Designing a minibinder against a GTP-dependent dephospho-CoA kinase

The target was the GTP-dependent dephospho-CoA kinase from an Altiarchaeales archaeon.

Target sequence: MGLTLTDKLRVELKKPLGEVVLNPLDAGEYDTIVCVGDKASSTFIESGFKPKIIVYDGKTAREEIGVSDSIKNYRAKKVSIKNEAGRLNAESFEVFNIAFSDDKPTKIFVEGEEDLLALAAIDKAPDEALIVYGQPGAGLVLVETKKEIKRRVRQIIKEMTEYGHRSG

Starting binder sequence: QKKKYRNFALIYDDEDDEVIIIARADGKLFTVRANLKGSEELKELYKRADELWKDKNADEEELEEAISELINAIIEAQQ

In silico complex, binder last:
Amino acid sequence: MGLTLTDKLRVELKKPLGEVVLNPLDAGEYDTIVCVGDKASSTFIESGFKPKIIVYDGKTAREEIGVSDSIKNYRAKKVSIKNEAGRLNAESFEVFNIAFSDDKPTKIFVEGEEDLLALAAIDKAPDEALIVYGQPGAGLVLVETKKEIKRRVRQIIKEMTEYGHRSG
Amino acid sequence: QKKKYRNFALIYDDEDDEVIIIARADGKLFTVRANLKGSEELKELYKRADELWKDKNADEEELEEAISELINAIIEAQQ
Repeated sequence: MGLTLTDKLRVELKKPLGEVVLNPLDAGEYDTIVCVGDKASSTFIESGFKPKIIVYDGKTAREEIGVSDSIKNYRAKKVSIKNEAGRLNAESFEVFNIAFSDDKPTKIFVEGEEDLLALAAIDKAPDEALIVYGQPGAGLVLVETKKEIKRRVRQIIKEMTEYGHRSG
Repeated sequence: QKKKYRNFALIYDDEDDEVIIIARADGKLFTVRANLKGSEELKELYKRADELWKDKNADEEELEEAISELINAIIEAQQ
């Protein structure tokens, strides 16, 4: 079963889950960094960070030019998933479980929309990890996976509606 | 009878030549893991699924069929 956003959660999630920065170097140092989104991923890699997990989708224009080179050349275990817009599929959570357990970095290609995968990343991350995602028009959102934000994200996930519910 | 799978993740570890497929059938989530070494059949099925997965113009039913064939072949090989 997958999860889908309610209209109320769509409004709530327009607010960033953490500090918004313009300069990736404001992040500080973390043993575990996850970048969700093409821009967050390329920006952190190009700034010298070594993310444990990067997440990118096939909707980045100009894959053959610019930003995608840093992602393309990033040495990591390759994962492919599908994730429809406004949904969070159950397999995405298991992908993060596997990726966090691996001693090598992982790069996750998403066909569809990747933005809700930040929620799965926060839910599955070890304590004291950094989750980074882009905020359109504003910058990069930095989320330290402390107990409070993990609890909030788990409540958000709990409030999401199951998709593909079958009678019977 | 062979199952039809939808909504999946495809994980490939090129150091160990291992594939992990996370898929849904009959409302249940399944994880299937196989090493591709020594099986040209599984390698060919994986390659086909991977090519369709990466092709933005690929027919979704054709991709689902390819993933299902790979999963069913893995399951059968492990019996």

All structures and outcomes described here were predicted by computation, and none was measured in an experiment.

The first candidate, I22->L/D26->E, was computed to be unfavorable against the starting design. It moved the branch point of a hydrophobic side chain in the binder's second strand and lengthened an acidic loop residue. Neither design could be placed reliably on the target, so no contacts explained the difference.

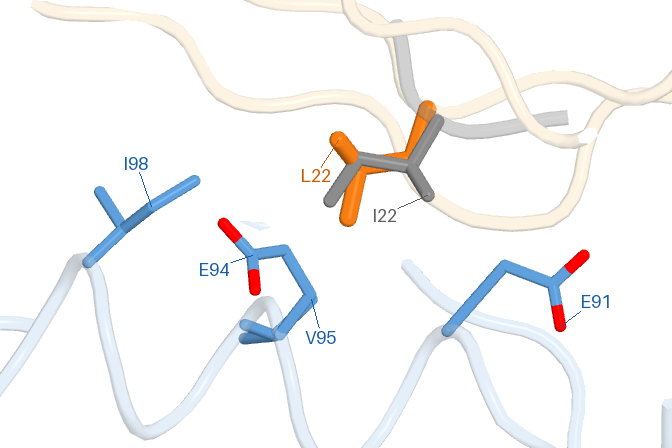
Binder replacement I22->L, with the old side chain in gray, the new one in orange and target residues E91, E94, V95 and I98 in blue. These views use one predicted model apiece and draw its polar contacts as dashes; the discussion ignores those that don't recur across predictions.

Y12->K/I22->M was also expected to hurt. A positive charge replaced an aromatic ring in the binder's first strand, and a flexible methionine replaced isoleucine in the second. The binding arrangement remained uncertain, and the two effects could not be separated.

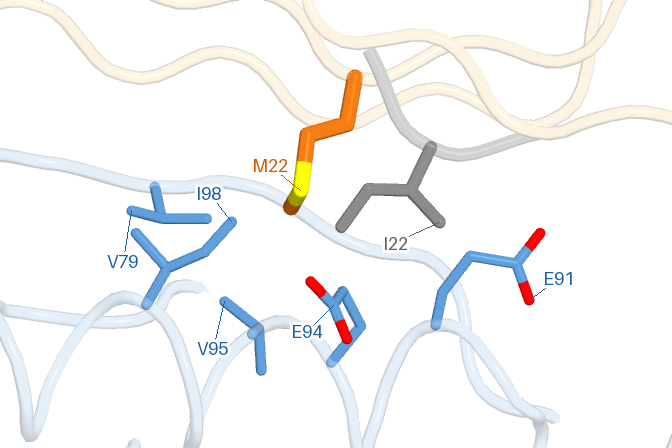
Binder I22->M with target V79, E91, E94, V95 and I98.

A9->L, in the first strand, was predicted to be harmful. A methyl group became a much bulkier hydrophobic side chain, but without a dependable model of the complex the cause stayed open.

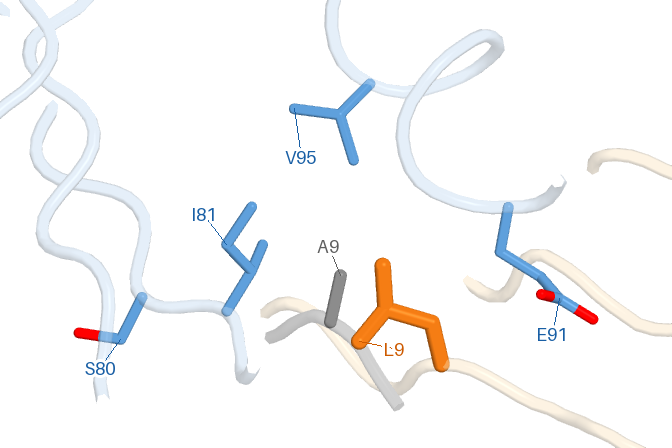
Binder A9->L with target S80, I81, E91 and V95.

Reversing a charge in the same strand with D13->K was computed to be unfavorable. Again there were no trustworthy contacts to compare, and the starting sequence remained the best design so far.

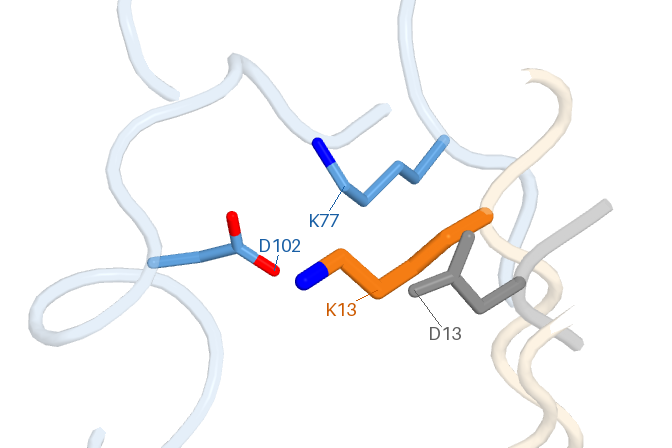
Binder D13->K with target K77 and D102.

L10->F was predicted to be harmless, with no real gain. An aromatic ring in place of this first-strand leucine left the binder's position unresolved, and it was not kept.

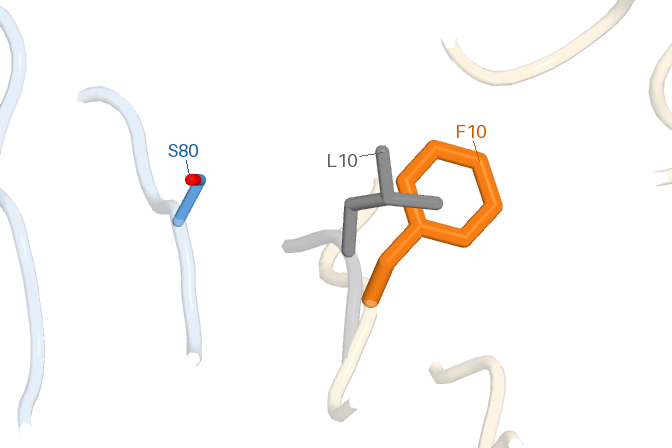
Binder L10->F with target S80.

In the third strand, L29->M was expected to make little difference. The two side chains are hydrophobic and similar in size, and neither gave a well-defined complex. The starting design stayed in place.

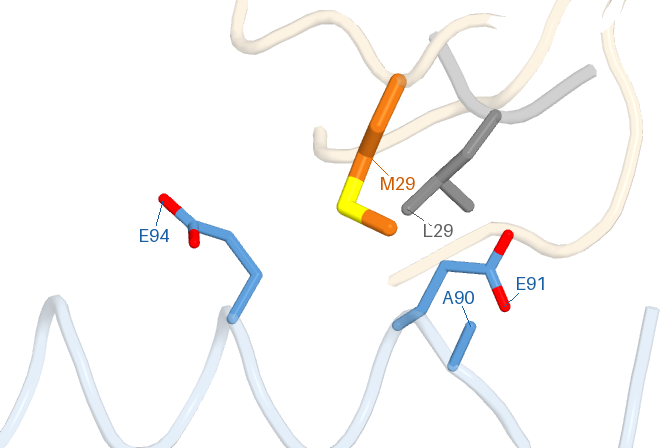
Binder L29->M with target A90, E91 and E94.

The candidate carrying A9->R was predicted to be harmful and was dropped. Arginine and leucine had both fared worse than alanine, suggesting that size mattered here, although no reliable contacts supported that inference.

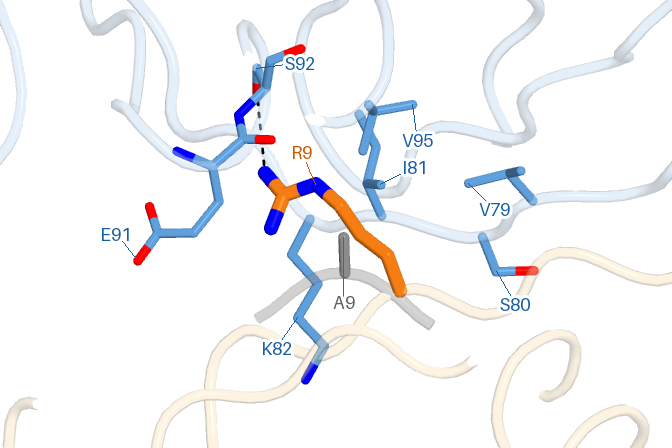
Binder A9->R with nearby target residues, including I81, E91, S92 and V95.

K54->H, in the binder's first helix, was computed to be strongly favorable. The binder now took a well-defined position, with H54 resting against target F109. A compact, mostly uncharged histidine ring plausibly suited that aromatic surface better than a flexible, charged lysine, though this contact alone may not explain so large a change. The candidate became the best design so far.

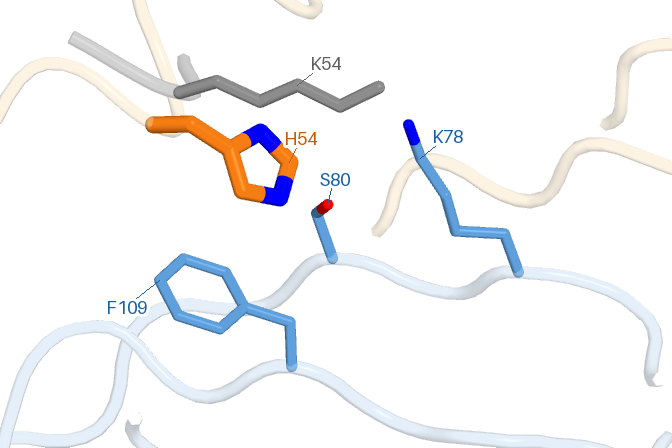
Binder K54->H with target K78, S80 and F109.

Built on that design, F8->W/I22->A was expected to hurt badly. Binder F8, in a loop, had only grazed target S80, I81, K82 and E91, whereas binder I22 had nestled against target E91, E94, V95 and I98. After the replacements, the complex was no longer reliably defined. Alanine may have left a gap against the target helix, but the larger tryptophan could also have contributed. Neither was kept.

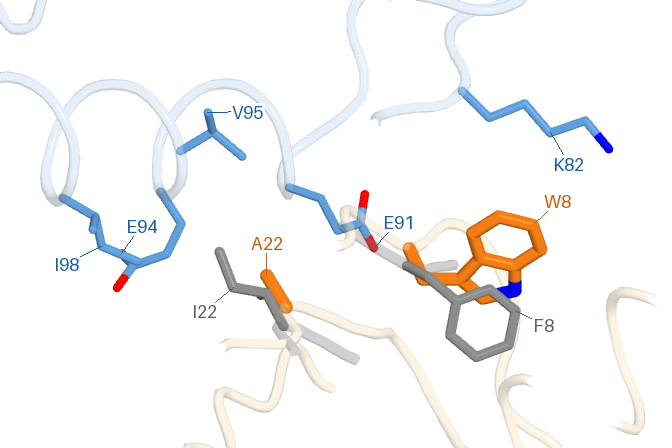
Binder F8->W/I22->A with target K82, E91, E94, V95 and I98.

F8->V/Y12->H was computed to be strongly unfavorable. Binder V8 made no lasting contact where phenylalanine had brushed the target, while H12 retained the tyrosine's backbone hydrogen bond with target K78. Elsewhere, binder D50 lost its salt bridge to target K78, and binder W53 came away from target F109. New salt bridges from binder D14 to target K78 and binder E18 to target K77 apparently did not compensate. The candidate was set aside, with neither replacement isolated as the cause.

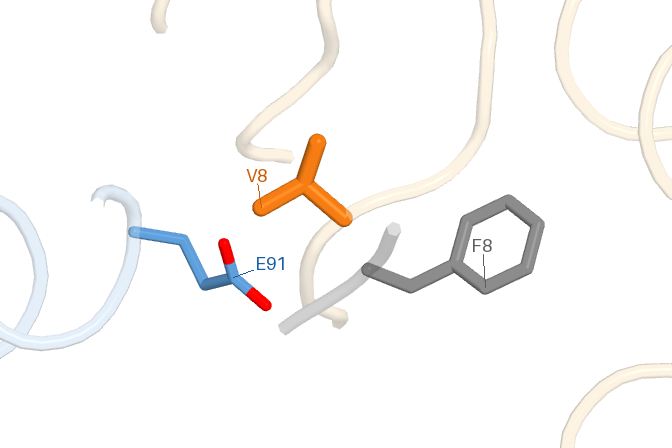
Binder F8->V with target E91.

R24->L, in the second strand, was predicted to be helpful. Both side chains lay against target M1, but leucine probably made a better hydrophobic partner for methionine than charged arginine did. Binder N7 also settled against M1 and gained hydrogen bonds to its backbone and to target E91. L24 joined H54 in the best design so far.

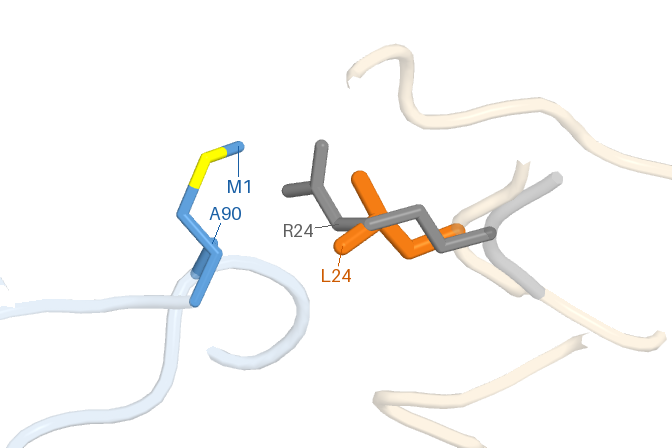
Binder R24->L with target M1 and A90.

L29->A was predicted to be very harmful. Leucine had covered target A90 and E91, whereas alanine made no consistent contact, and binder A9 shifted from target E91 to I81. A methyl group was probably too short to reach the helix. That reading fitted the earlier tolerance of methionine, although the complex had then been uncertain. L29 was retained.

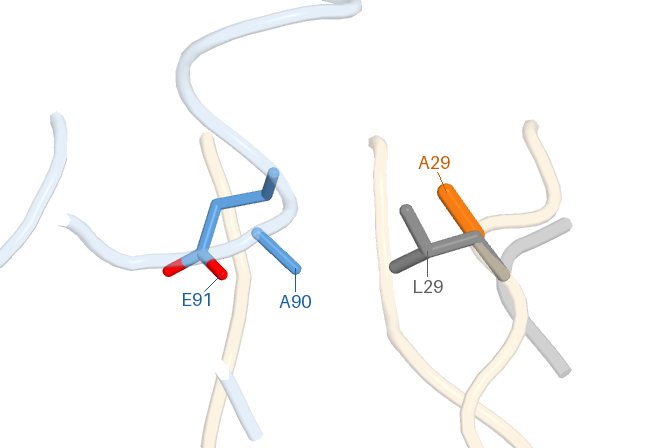
Binder L29->A with target A90 and E91.

Tried again on the best design so far, L10->F was computed to be unfavorable. Binder L10 had formed a backbone-to-backbone hydrogen bond with target S80, as paired strands do, but F10 only skimmed target K78, V79 and S80. Binder N7 also lost its hold on target M1 and its hydrogen bond to E91. Binder I11 gained packing against target K77, and binder D14 a salt bridge to target K78. The ring may have disturbed the strand pairing, a cost perhaps hidden while the binder had no settled position. Leucine stayed.

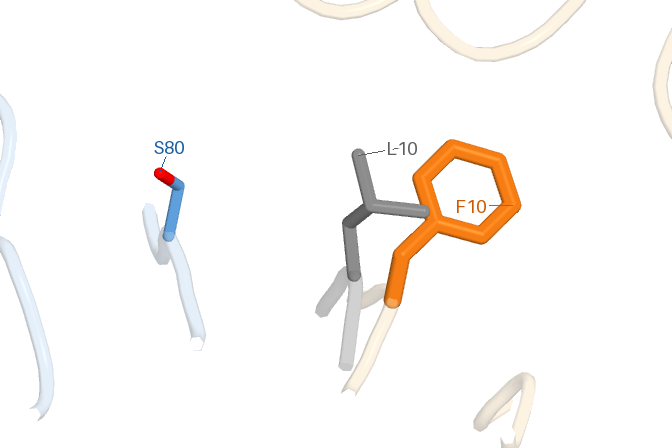
Binder L10->F beside target S80.

At the neighboring position, I11->F was expected to hurt severely. Isoleucine had sat against target V79 and I98. Phenylalanine kept those partners and reached V95 as well, while binder A9 lost contact with target E91. The larger ring may have wedged the surfaces apart, though these modest changes did not fully explain the size of the setback. It was not carried forward.

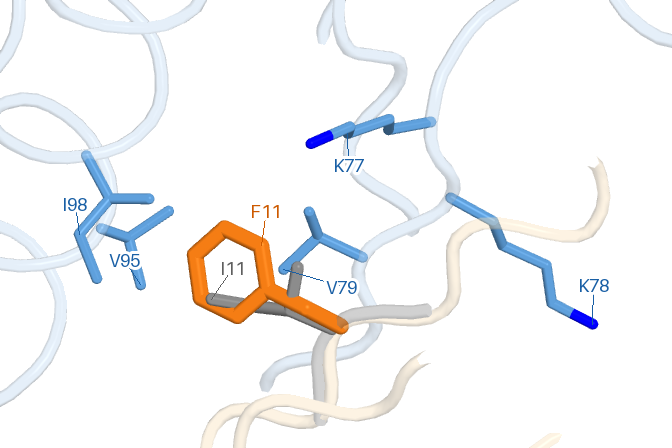
Binder I11->F with target K77, K78, V79, V95 and I98.

A9->Y/E60->W was computed to be highly unfavorable and was discarded. Binder A9 had fitted against target E91, and E60, in the binder's second helix, had formed a salt bridge with target K82. With both made aromatic, the binder could no longer be positioned with confidence. Crowding at position 9 would agree with the leucine and arginine results, but the effect of E60->W could not be separated out.

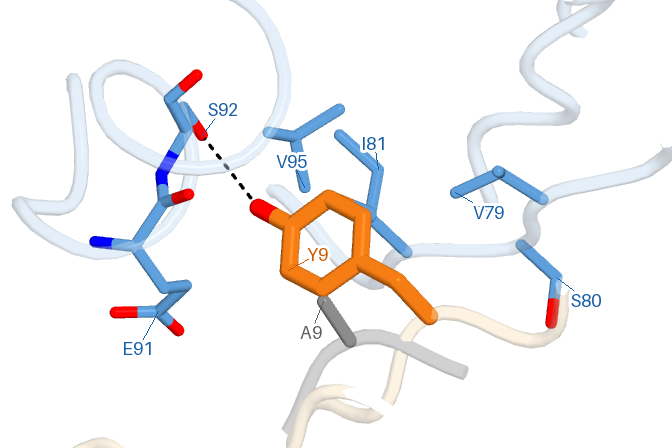
Binder A9->Y with target V79, S80, I81, E91, S92 and V95.

D14->E/W53->L was expected to help. In a binder loop, D14 had lacked a stable partner, while the longer E14 reached target K78 in a salt bridge. In the first helix, W53 had leaned on target S80, I81, K82 and F109. The smaller L53 stayed against S80 and K82 and added a backbone hydrogen bond to K82, as did binder L52 and D55. Binder D50 exchanged its salt bridge with target K78 for a hydrogen bond to S80, and binder E60 lost its salt bridge with K82. Less bulk may have let the helix end close around that lysine, but neither replacement was tested alone. Both entered the best design so far.

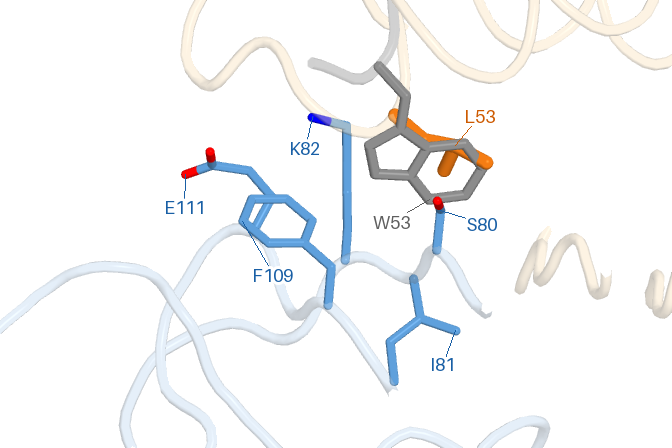
Binder W53->L with target S80, I81, K82, F109 and E111.

D26->G was predicted to be essentially neutral. Neither aspartate nor glycine engaged the target consistently from this binder loop, which probably explained why removing the charge mattered so little. It was not adopted.

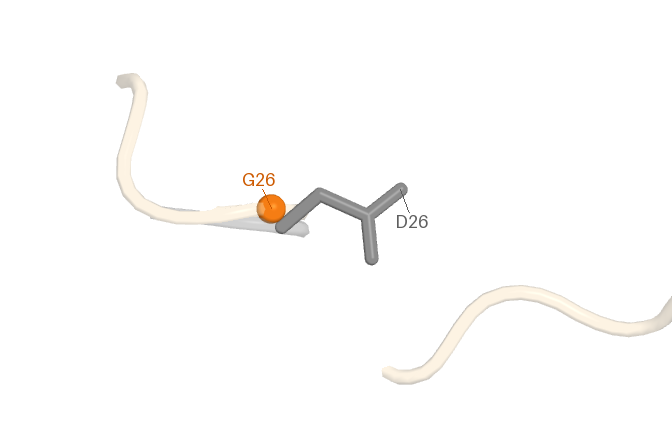
Binder D26->G, with no target residue near enough to be drawn.

The best design overall carried D14->E/R24->L/W53->L/K54->H. It was computed to be far more favorable than the start, with a confidently modelled interface.

Final binder sequence: QKKKYRNFALIYDEEDDEVIIIALADGKLFTVRANLKGSEELKELYKRADELLHDKNADEEELEEAISELINAIIEAQQ

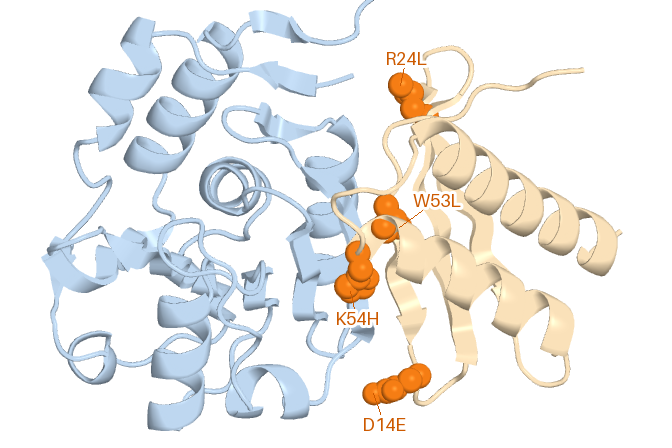
The whole final complex, with the target in pale blue, the binder in pale orange and side chains that differ from the start as orange spheres.

Taken together, the predictions favored a binder strand paired with the target's strand, through backbone hydrogen bonds from binder L10 to target S80 and from binder Y12 to target K78. Around it they favored a small residue at binder position 9, against target E91, and medium-sized aliphatic side chains. Binder I11, I20 and I22 covered the patch formed by target V79, E94, V95 and I98, binder L29 met target A90 and E91, and binder L24 met target M1, with binder N7 adding hydrogen bonds nearby.

In the binder's first helix, the predictions favored histidine at position 54 against target F109, the replacement with the largest gain. Leucine at 53 was favored together with glutamate at 14, in an arrangement where the binder backbone hydrogen-bonded to target K82. Acidic binder residues D13, E14, E15 and D16 complemented the basic target residues R75, K78 and K104. The predictions argued against enlarging binder A9, placing phenylalanine at 10 or 11, reversing the charge at 13 or trimming L29 to alanine. Changes to binder F8, Y12 and I22 also fared poorly, though each was tried only alongside another replacement.